User: One glutamate in a loop of this target draws my eye, because three residues of the starting binder converge on it. The target is uracil-DNA glycosylase from a Chlorobiota bacterium, perhaps one domain of it, and the binder is a nanobody. Here are the sequences, each numbered sequentially along its chain.
Target: MTGDNLNYCPKHKTCPLFQGEMLASKKAQEIYMRIYCTAGEKGRNRCKRFMLVKAGYSSPDDLMPNDERTLEQIIKEL
Starting binder: EVQLVESGGGVVQPGGSLRLSCVASRISLDDSIIAWYRQTPGNQRDWLATIVGDDYPEYADSVKGRFTVSRDNAKNTVYLQMNSLRPEDTALYYCRDHLYDYWGQGTLVTVSS

A model of the two together, with the target as the first chain:
């Protein structure tokens, strides 16, 4: 169990959203974390931040999990 | 199972106002991200506005300043207040829940003389 939580996004320690660095509202952050960051594979595999990192790119600090662009569009605009 | 039902669409003259409602069942709005979209025939759905919790709205540039998203937790309802309507706002308007990825059936807004 080496400190890993299978429901936690594997990138949680370096993700500014998970670390509370992207949103002023604590309530909004809790909602994002529940839907994406702590919801296991289902959560992280629909998170645009995680999808971008998994594809080999750095996620911008202003990219939200529910960004309406496709992954291809986001990559083009990096 | 989760349901979202939009209402409040209709016909309005340019410059007019409408308020759309999105009533949610079997989901708490405190637990979800709700967004509004619109769609014209032959086009993809355009994102308009998102509300997370009760105090963190975001807007597409095309509607910023004219549209306001809000919520009433007692009625489990999200609203889209649309002001200064233009003919190009004519579309089918949908709400979407990001927790379960449900969409409503849509409500039609027609802005016409």
């Amino acid at each position: 169990m080496t400190g890993d939580n299978l429901n936690y996004c594997p990138k949680h320690k370096t993700c500014p959203l998970f670390q509370g660095e992207m949103l002023a509202s604590k309530k909004a952050q809790e909602i994002y974390m529940r839907i994406y960051c702590t919801a296991g594979e289902k959560g992280r595999n629909r998170c645009k931040r995680f999808m971008l990192v998994k594809a080999g790119y750095s996620s911008p600090d202003d990219l939200m999990p529910n960004d309406e662009r496709t992954l291809e569009q986001i990559i083009k605009e990096l | 199972e989760v349901q979202l039902v939009e209402s409040g669409g209709g016909v309005v003259q340019p410059g007019g106002s409408l308020r759309l409602s999105c009533v949610a069942s079997r989901i708490s709005l405190d637990d979800s991200i709700i967004a509004w979209y619109r769609q014209t025939p032959g086009n993809q759905r355009d994102w308009l506005a998102t509300i997370v919790g009760d105090d963190y709205p975001e807007y597409a540039d095309s509607v910023k300043g004219r549209f306001t998203v809000s919520r009433d937790n007692a009625k489990n309802t999200v609203y889209l207040q649309m002001n200064s309507l233009r003919p190009e706002d004519t579309a089918l308007y949908y709400c979407r829940d990001h927790l379960y990825d449900y969409w409503g059936q849509g409500t039609l807004v027609t802005v016409s003389s």
What surrounds that glutamate?

Model: It is E68 of the target. In the starting model, the binder's R96 forms a salt bridge with it, Y37 hydrogen-bonds to it, and W47 packs beside it. Next to it is a helical face with a greasy strip, A28, I31, Y32 and I35, flanked by the basic residues K27, R34 and R46. The binder's I33 and V52 cover the strip, while D31 pairs with R34. Everything said here about structure or binding is computed; none of it has been measured.

User: The first step is Y56E, in CDR2. What happens when an aromatic residue becomes an acid?

Model: Y56E is predicted to leave binding about unchanged, so the parent sequence stays as it was. Y56 packs on the target's L23 and A28, whereas E56 has no steady contact. The backbone hydrogen bonds from H98 and L99 to R46 also disappear. Those losses would suggest a penalty, so the contacts don't explain the tie.

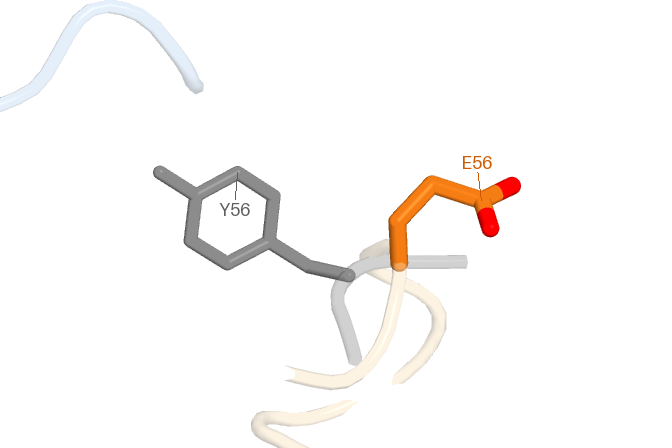
Close-up of Y56E, with the old side chain gray and the new one orange; target residues are blue in these views, but none is close enough to be drawn here. Only one of the repeated predictions is pictured each time, with dashes for its possible hydrogen bonds; the text counts only contacts that most of the models share.

User: Next is H98F, in CDR3, which trades one aromatic ring for a less polar one.

Model: H98F is predicted to improve binding, and F98 joins the parent sequence. The backbone hydrogen bond to R46 remains, and the new ring also packs on N66. Elsewhere, D31 loses its salt bridge with R34, I33 its packing on I31, and D55 its hydrogen bond to S25. A likely reason for the gain is that the nonpolar ring buries more readily than histidine.

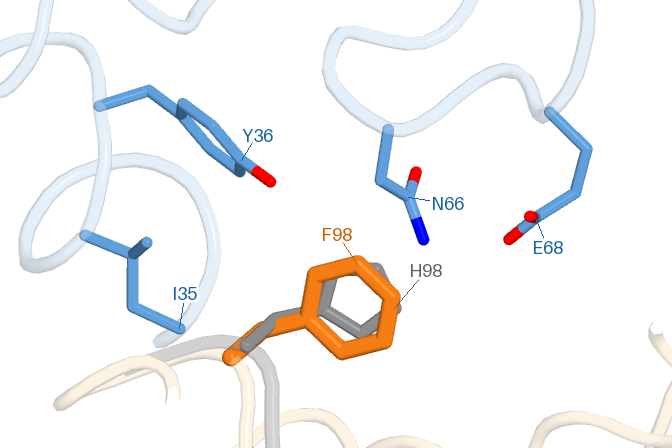
Close-up of H98F with the target's I35, Y36, N66 and E68.

User: What about I33L, in CDR1? It keeps the size and greasiness but moves the branch.

Model: This mutation is predicted to impair binding, and I33 stays. In the parent sequence I33 packs on Y32 and I35; L33 keeps Y32 but swaps I35 for N66. Since the two side chains are equally large, the difference probably lies in their shape.

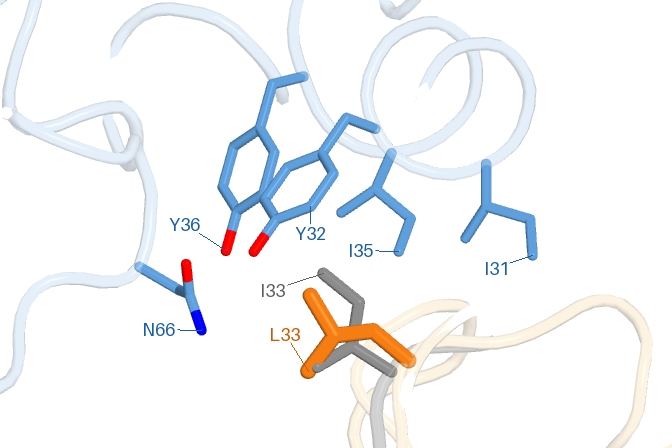
Close-up of I33L with the target's I31, Y32, I35, Y36 and N66.

User: Now D31Y, also in CDR1, where an acid becomes a large aromatic residue.

Model: D31Y is predicted to destabilize the complex strongly, so D31 is kept. At this point D31 makes a backbone hydrogen bond to R34. With Y31 the model finds no placement it can trust, which leaves no new contacts to interpret. Perhaps the bulkier ring is poorly accommodated in this version of the loop.

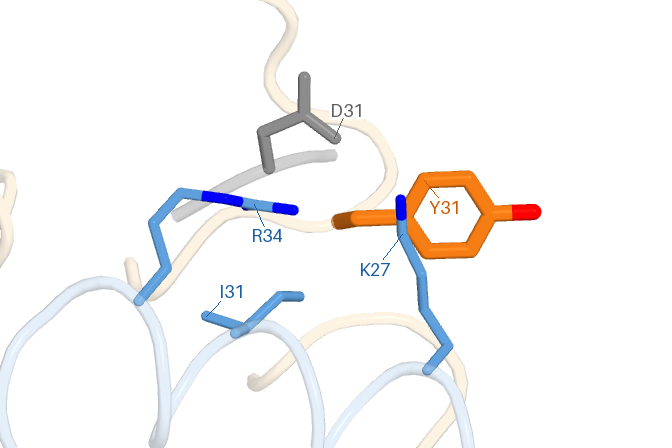
Close-up of D31Y, laid onto the parent's pose, with the target's K27, I31 and R34.

User: The next step makes two mutations, V52I in CDR2 and L99Y in CDR3. Both add bulk.

Model: Together they are predicted to impair binding, and neither is carried forward. I52 touches the same A28, I31 and Y32 as V52 does. Y99 keeps L99's packing on I35 and backbone hydrogen bond to R46, and adds packing on R34; I33 also regains I31. On paper nothing is lost, so the contacts leave the decline unexplained, and the pair can't be separated.

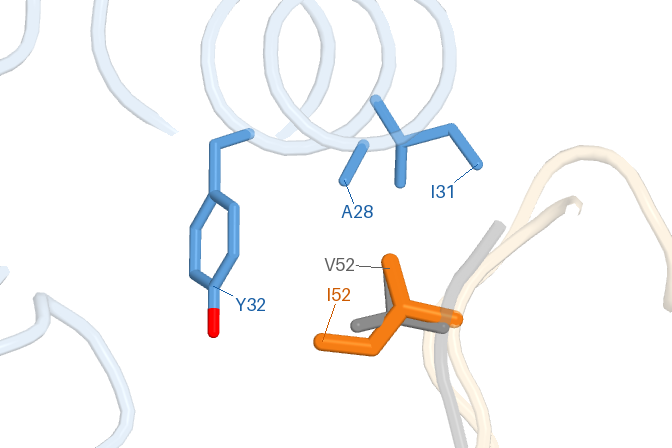
Close-up of V52I, from the step that also carries L99Y, with the target's A28, I31 and Y32.

User: D30N, in CDR1, removes a charge and changes little else. Does that matter?

Model: Hardly: binding is predicted to stay about level, and the parent sequence keeps D30. D30 forms a salt bridge with K27, while uncharged N30 only grazes K27 and I31. The salt bridge may simply contribute little overall here.

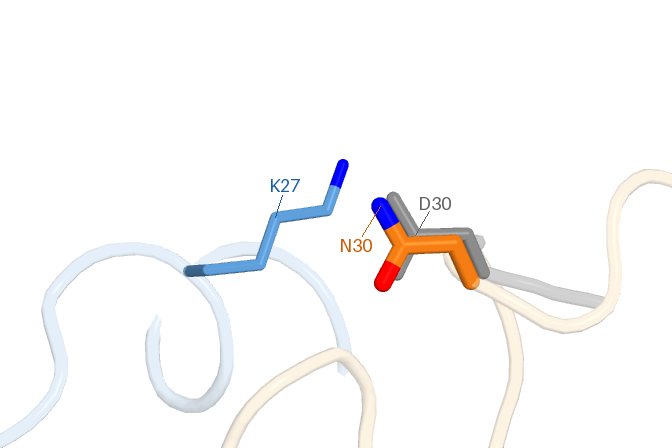
Close-up of D30N with the target's K27.

User: Another pair: D31S in CDR1 with G53Y in CDR2. One side chain shrinks and the other grows from almost nothing.

Model: The pair is predicted to destabilize the complex severely, and the parent sequence is unchanged. Before, D31 holds R34 through its backbone, and G53 lightly touches K27, A28 and I31. Afterwards neither residue has a reliable placement. A tyrosine in place of glycine could crowd the helix, but the step doesn't show which mutation is to blame.

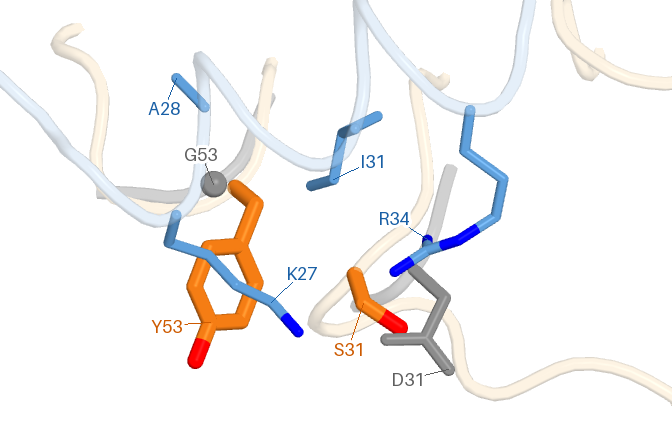
Close-up of D31S and G53Y, laid onto the parent's pose, with the target's K27, A28, I31 and R34.

User: Back to CDR3, with F98L. Is any greasy side chain good enough there?

Model: Not leucine: F98L is predicted to impair binding greatly, and F98 stays. F98 combines packing on N66 with a backbone hydrogen bond to R46, but the model can't settle on a pose for L98. The aromatic ring itself seems to matter, not just its greasiness.

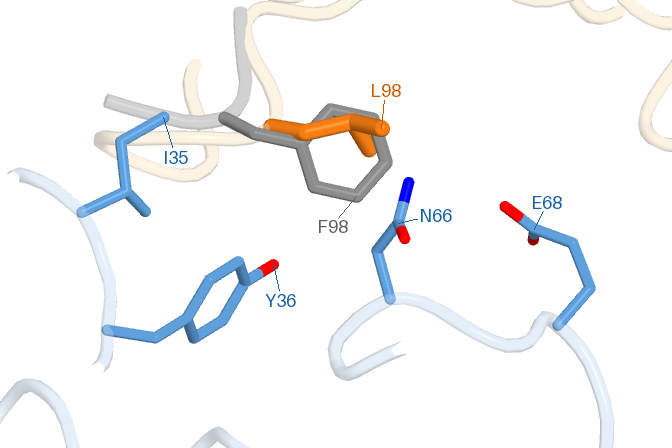
Close-up of F98L, laid onto the parent's pose, with the target's I35, Y36, N66 and E68.

User: Then V52L in CDR2 together with F98I in CDR3, two swaps among nonpolar residues.

Model: A large loss of binding is predicted, so V52 and F98 both remain. V52 packs on A28, I31 and Y32, and F98 on N66; neither replacement can be placed with confidence. Losing the ring at 98 would fit the previous step, though V52L may share the blame.

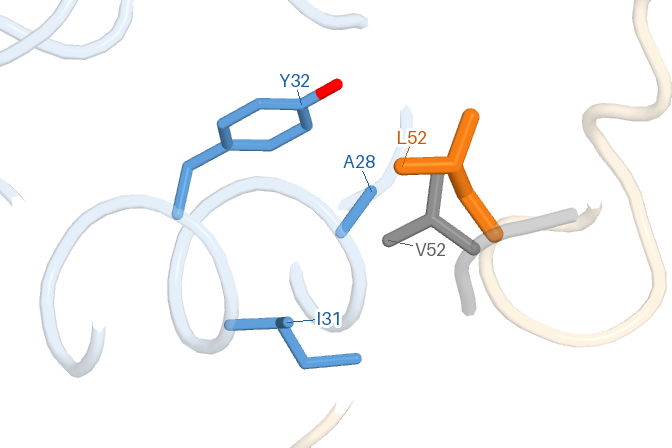
Close-up of V52L, from the step that also carries F98I, laid onto the parent's pose, with the target's A28, I31 and Y32.

User: E58N, near the end of CDR2, swaps an acid for a neutral polar residue.

Model: E58N is predicted to stabilize the complex, and N58 enters the parent sequence beside F98. Neither E58 nor N58 has a steady contact with the target, so the interface offers no explanation. Any benefit must be indirect.

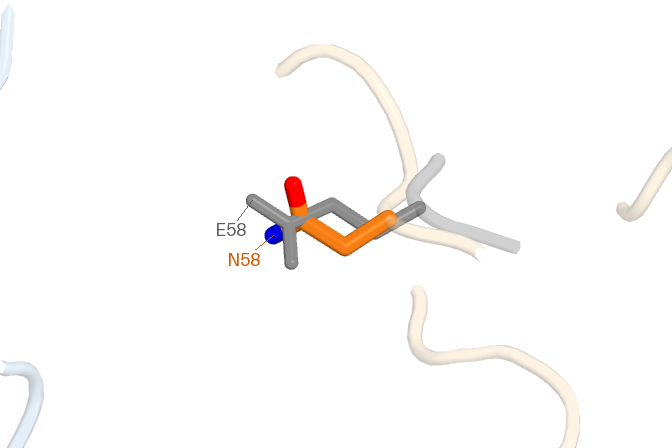
Close-up of E58N, with no target residue close enough to be drawn.

User: What does V52D do, putting a charge in the middle of CDR2?

Model: It is predicted to destabilize the complex by a wide margin, and V52 is retained. V52 sits against A28, I31 and Y32, while D52 gets no dependable pose. A charged side chain is a poor match for such a largely nonpolar patch.

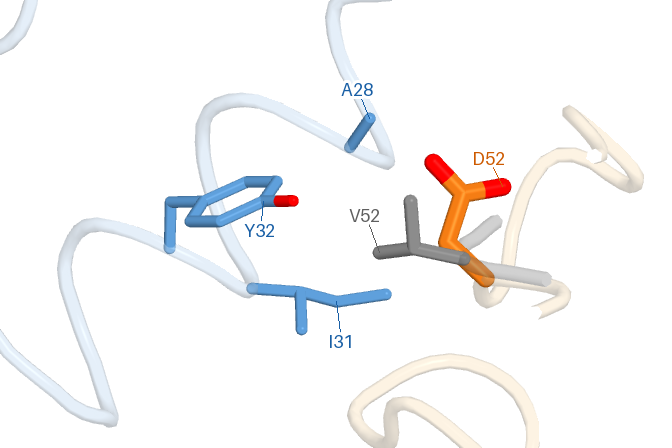
Close-up of V52D, laid onto the parent's pose, with the target's A28, I31 and Y32.

User: D54E, also in CDR2, keeps the charge and lengthens the side chain.

Model: Binding is predicted to be impaired, and D54 stays. D54 hydrogen-bonds to S25, but E54 makes only slight contact with it. The charge is the same, so the extra length is the likely problem.

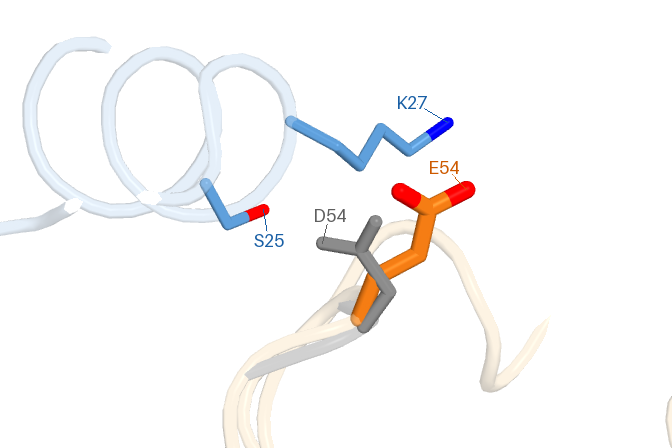
Close-up of D54E with the target's S25 and K27.

User: D31Y returns, this time with its CDR1 neighbor changed too, as S32N.

Model: This pair is predicted to improve binding, and Y31 and N32 join F98 and N58 in the parent sequence. D31 had a salt bridge with K27 and a backbone hydrogen bond to R34; Y31 instead packs on K27 and I31. N32, like S32, only brushes I31 and I35. Meanwhile D54 trades its hydrogen bond to S25 for a salt bridge with K27, and L99 adds packing on R34. D31Y failed earlier without N32 or N58, so the surroundings probably matter, but no step shows which of them helps.

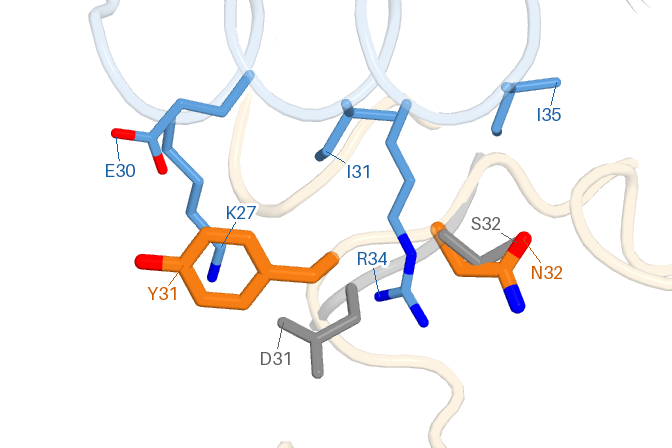
Close-up of D31Y and S32N with the target's K27, E30, I31, R34 and I35.

User: Can CDR1 take a long, charged side chain, as in I33R?

Model: No, a large loss of binding is predicted, and I33 remains. I33 now packs on I31, Y32 and I35, and R33 has no credible placement. Burying a positive charge against greasy residues, with basic ones nearby, is probably costly.

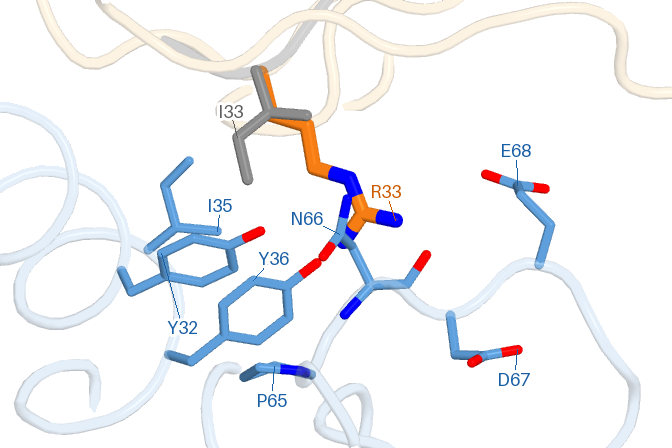
Close-up of I33R, laid onto the parent's pose, with the target's Y32, I35, Y36, P65, N66, D67 and E68.

User: Now Y31D in CDR1, restoring the original acid, with L99F in CDR3.

Model: The two together are predicted to impair binding, so Y31 and L99 stay. D31 recovers its salt bridge with K27 and backbone hydrogen bond to R34, but Y31's packing on K27 and I31 goes, as does D54's salt bridge with K27. F99 still packs on R34 and I35 and gains a backbone hydrogen bond to R46. The two acids may be competing for one lysine, though L99F could also contribute to the loss.

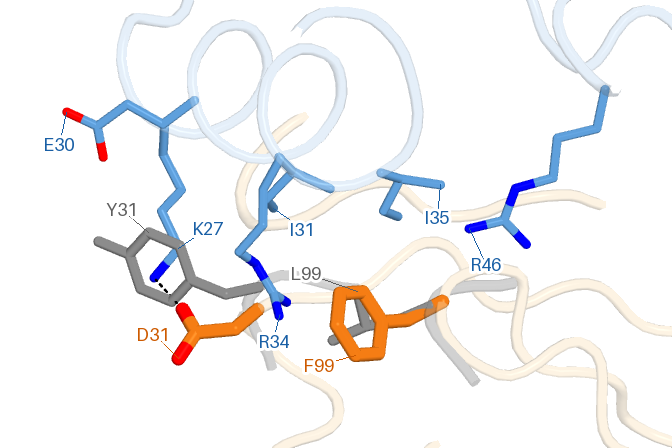
Close-up of Y31D and L99F with the target's K27, E30, I31, R34, I35 and R46.

User: Position 56 again, with Y56T. Does a small polar residue suffice?

Model: Y56T is predicted to destabilize the complex greatly, and Y56 is kept. In this parent sequence Y56 packs on L23, S25 and A28, and its side chain hydrogen-bonds to the backbone of A24 and S25. T56 only skims E41, outside the original site, as the whole pose shifts. Threonine is probably too small to replace those contacts.

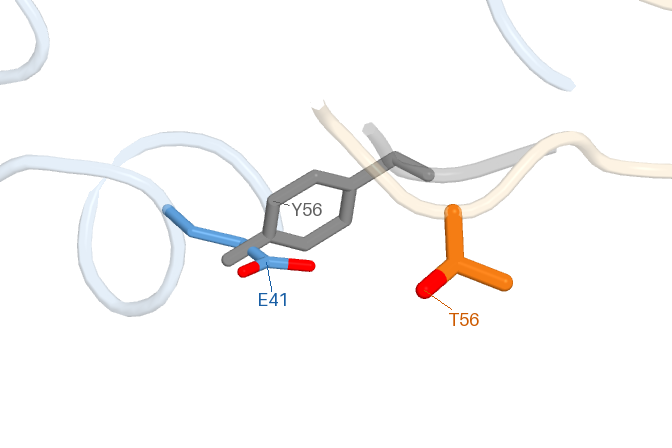
Close-up of Y56T, the old binder laid onto the new pose, with the target's E41.

User: And I33V in CDR1, which is just one carbon smaller?

Model: Even that is predicted to impair binding severely, so I33 stays. V33 keeps I35 but loses I31 and Y32. The shorter side chain probably leaves part of the greasy strip uncovered.

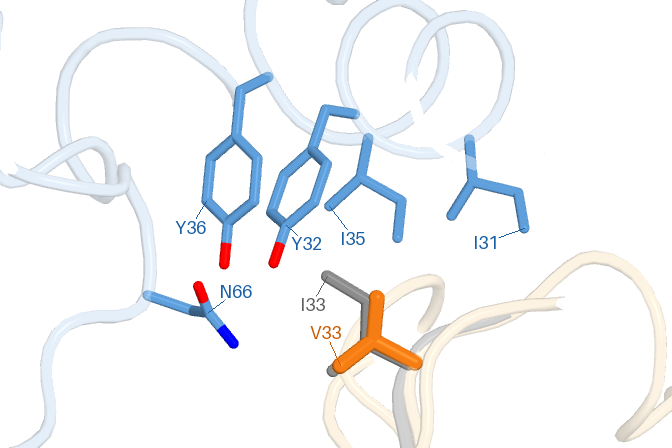
Close-up of I33V with the target's I31, Y32, I35, Y36 and N66.

User: Where does that leave the parent sequence?

Model: It is the best design overall, carrying D31Y, S32N, E58N and H98F. It is predicted to bind far better than the starting binder, with moderate confidence in the modelled interface.
Final binder: EVQLVESGGGVVQPGGSLRLSCVASRISLDYNIIAWYRQTPGNQRDWLATIVGDDYPNYADSVKGRFTVSRDNAKNTVYLQMNSLRPEDTALYYCRDFLYDYWGQGTLVTVSS

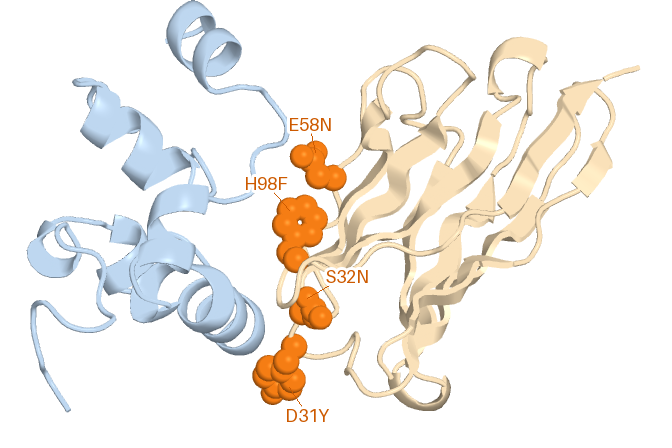
The whole final complex, target pale blue and binder pale orange, with the side chains that differ from the start as orange spheres.

User: So what does this target want from a binder?

Model: The predictions favor a greasy center. I33 covers I31, Y32 and I35, and leucine, valine and arginine all do worse there. V52 covers A28, I31 and Y32; aspartate is strongly disfavored, while isoleucine and leucine were tried only alongside other mutations. At 98, phenylalanine beside N66 is favored over histidine and leucine. L99 packs on R34 and I35, and its larger aromatic replacements appear only in losing pairs, so the case for leucine is tentative.

Around that center, K27 suits an acid of the right length: D54 is favored over glutamate, whereas the charge on D30 seems dispensable. Y31 works with N32 and N58 present, but not in the earlier background without them. Y56 matters in the final design, where threonine fails badly, although glutamate made little difference at the start. Y37 and W47 keep their contacts with E68 and were never varied. N58 helps without touching the target, a reminder that contacts don't account for everything.

What to avoid, then, is charge against the greasy strip, trimming I33, or losing the ring at 98. It is also risky to assume that a mutation will behave the same once its neighbors change.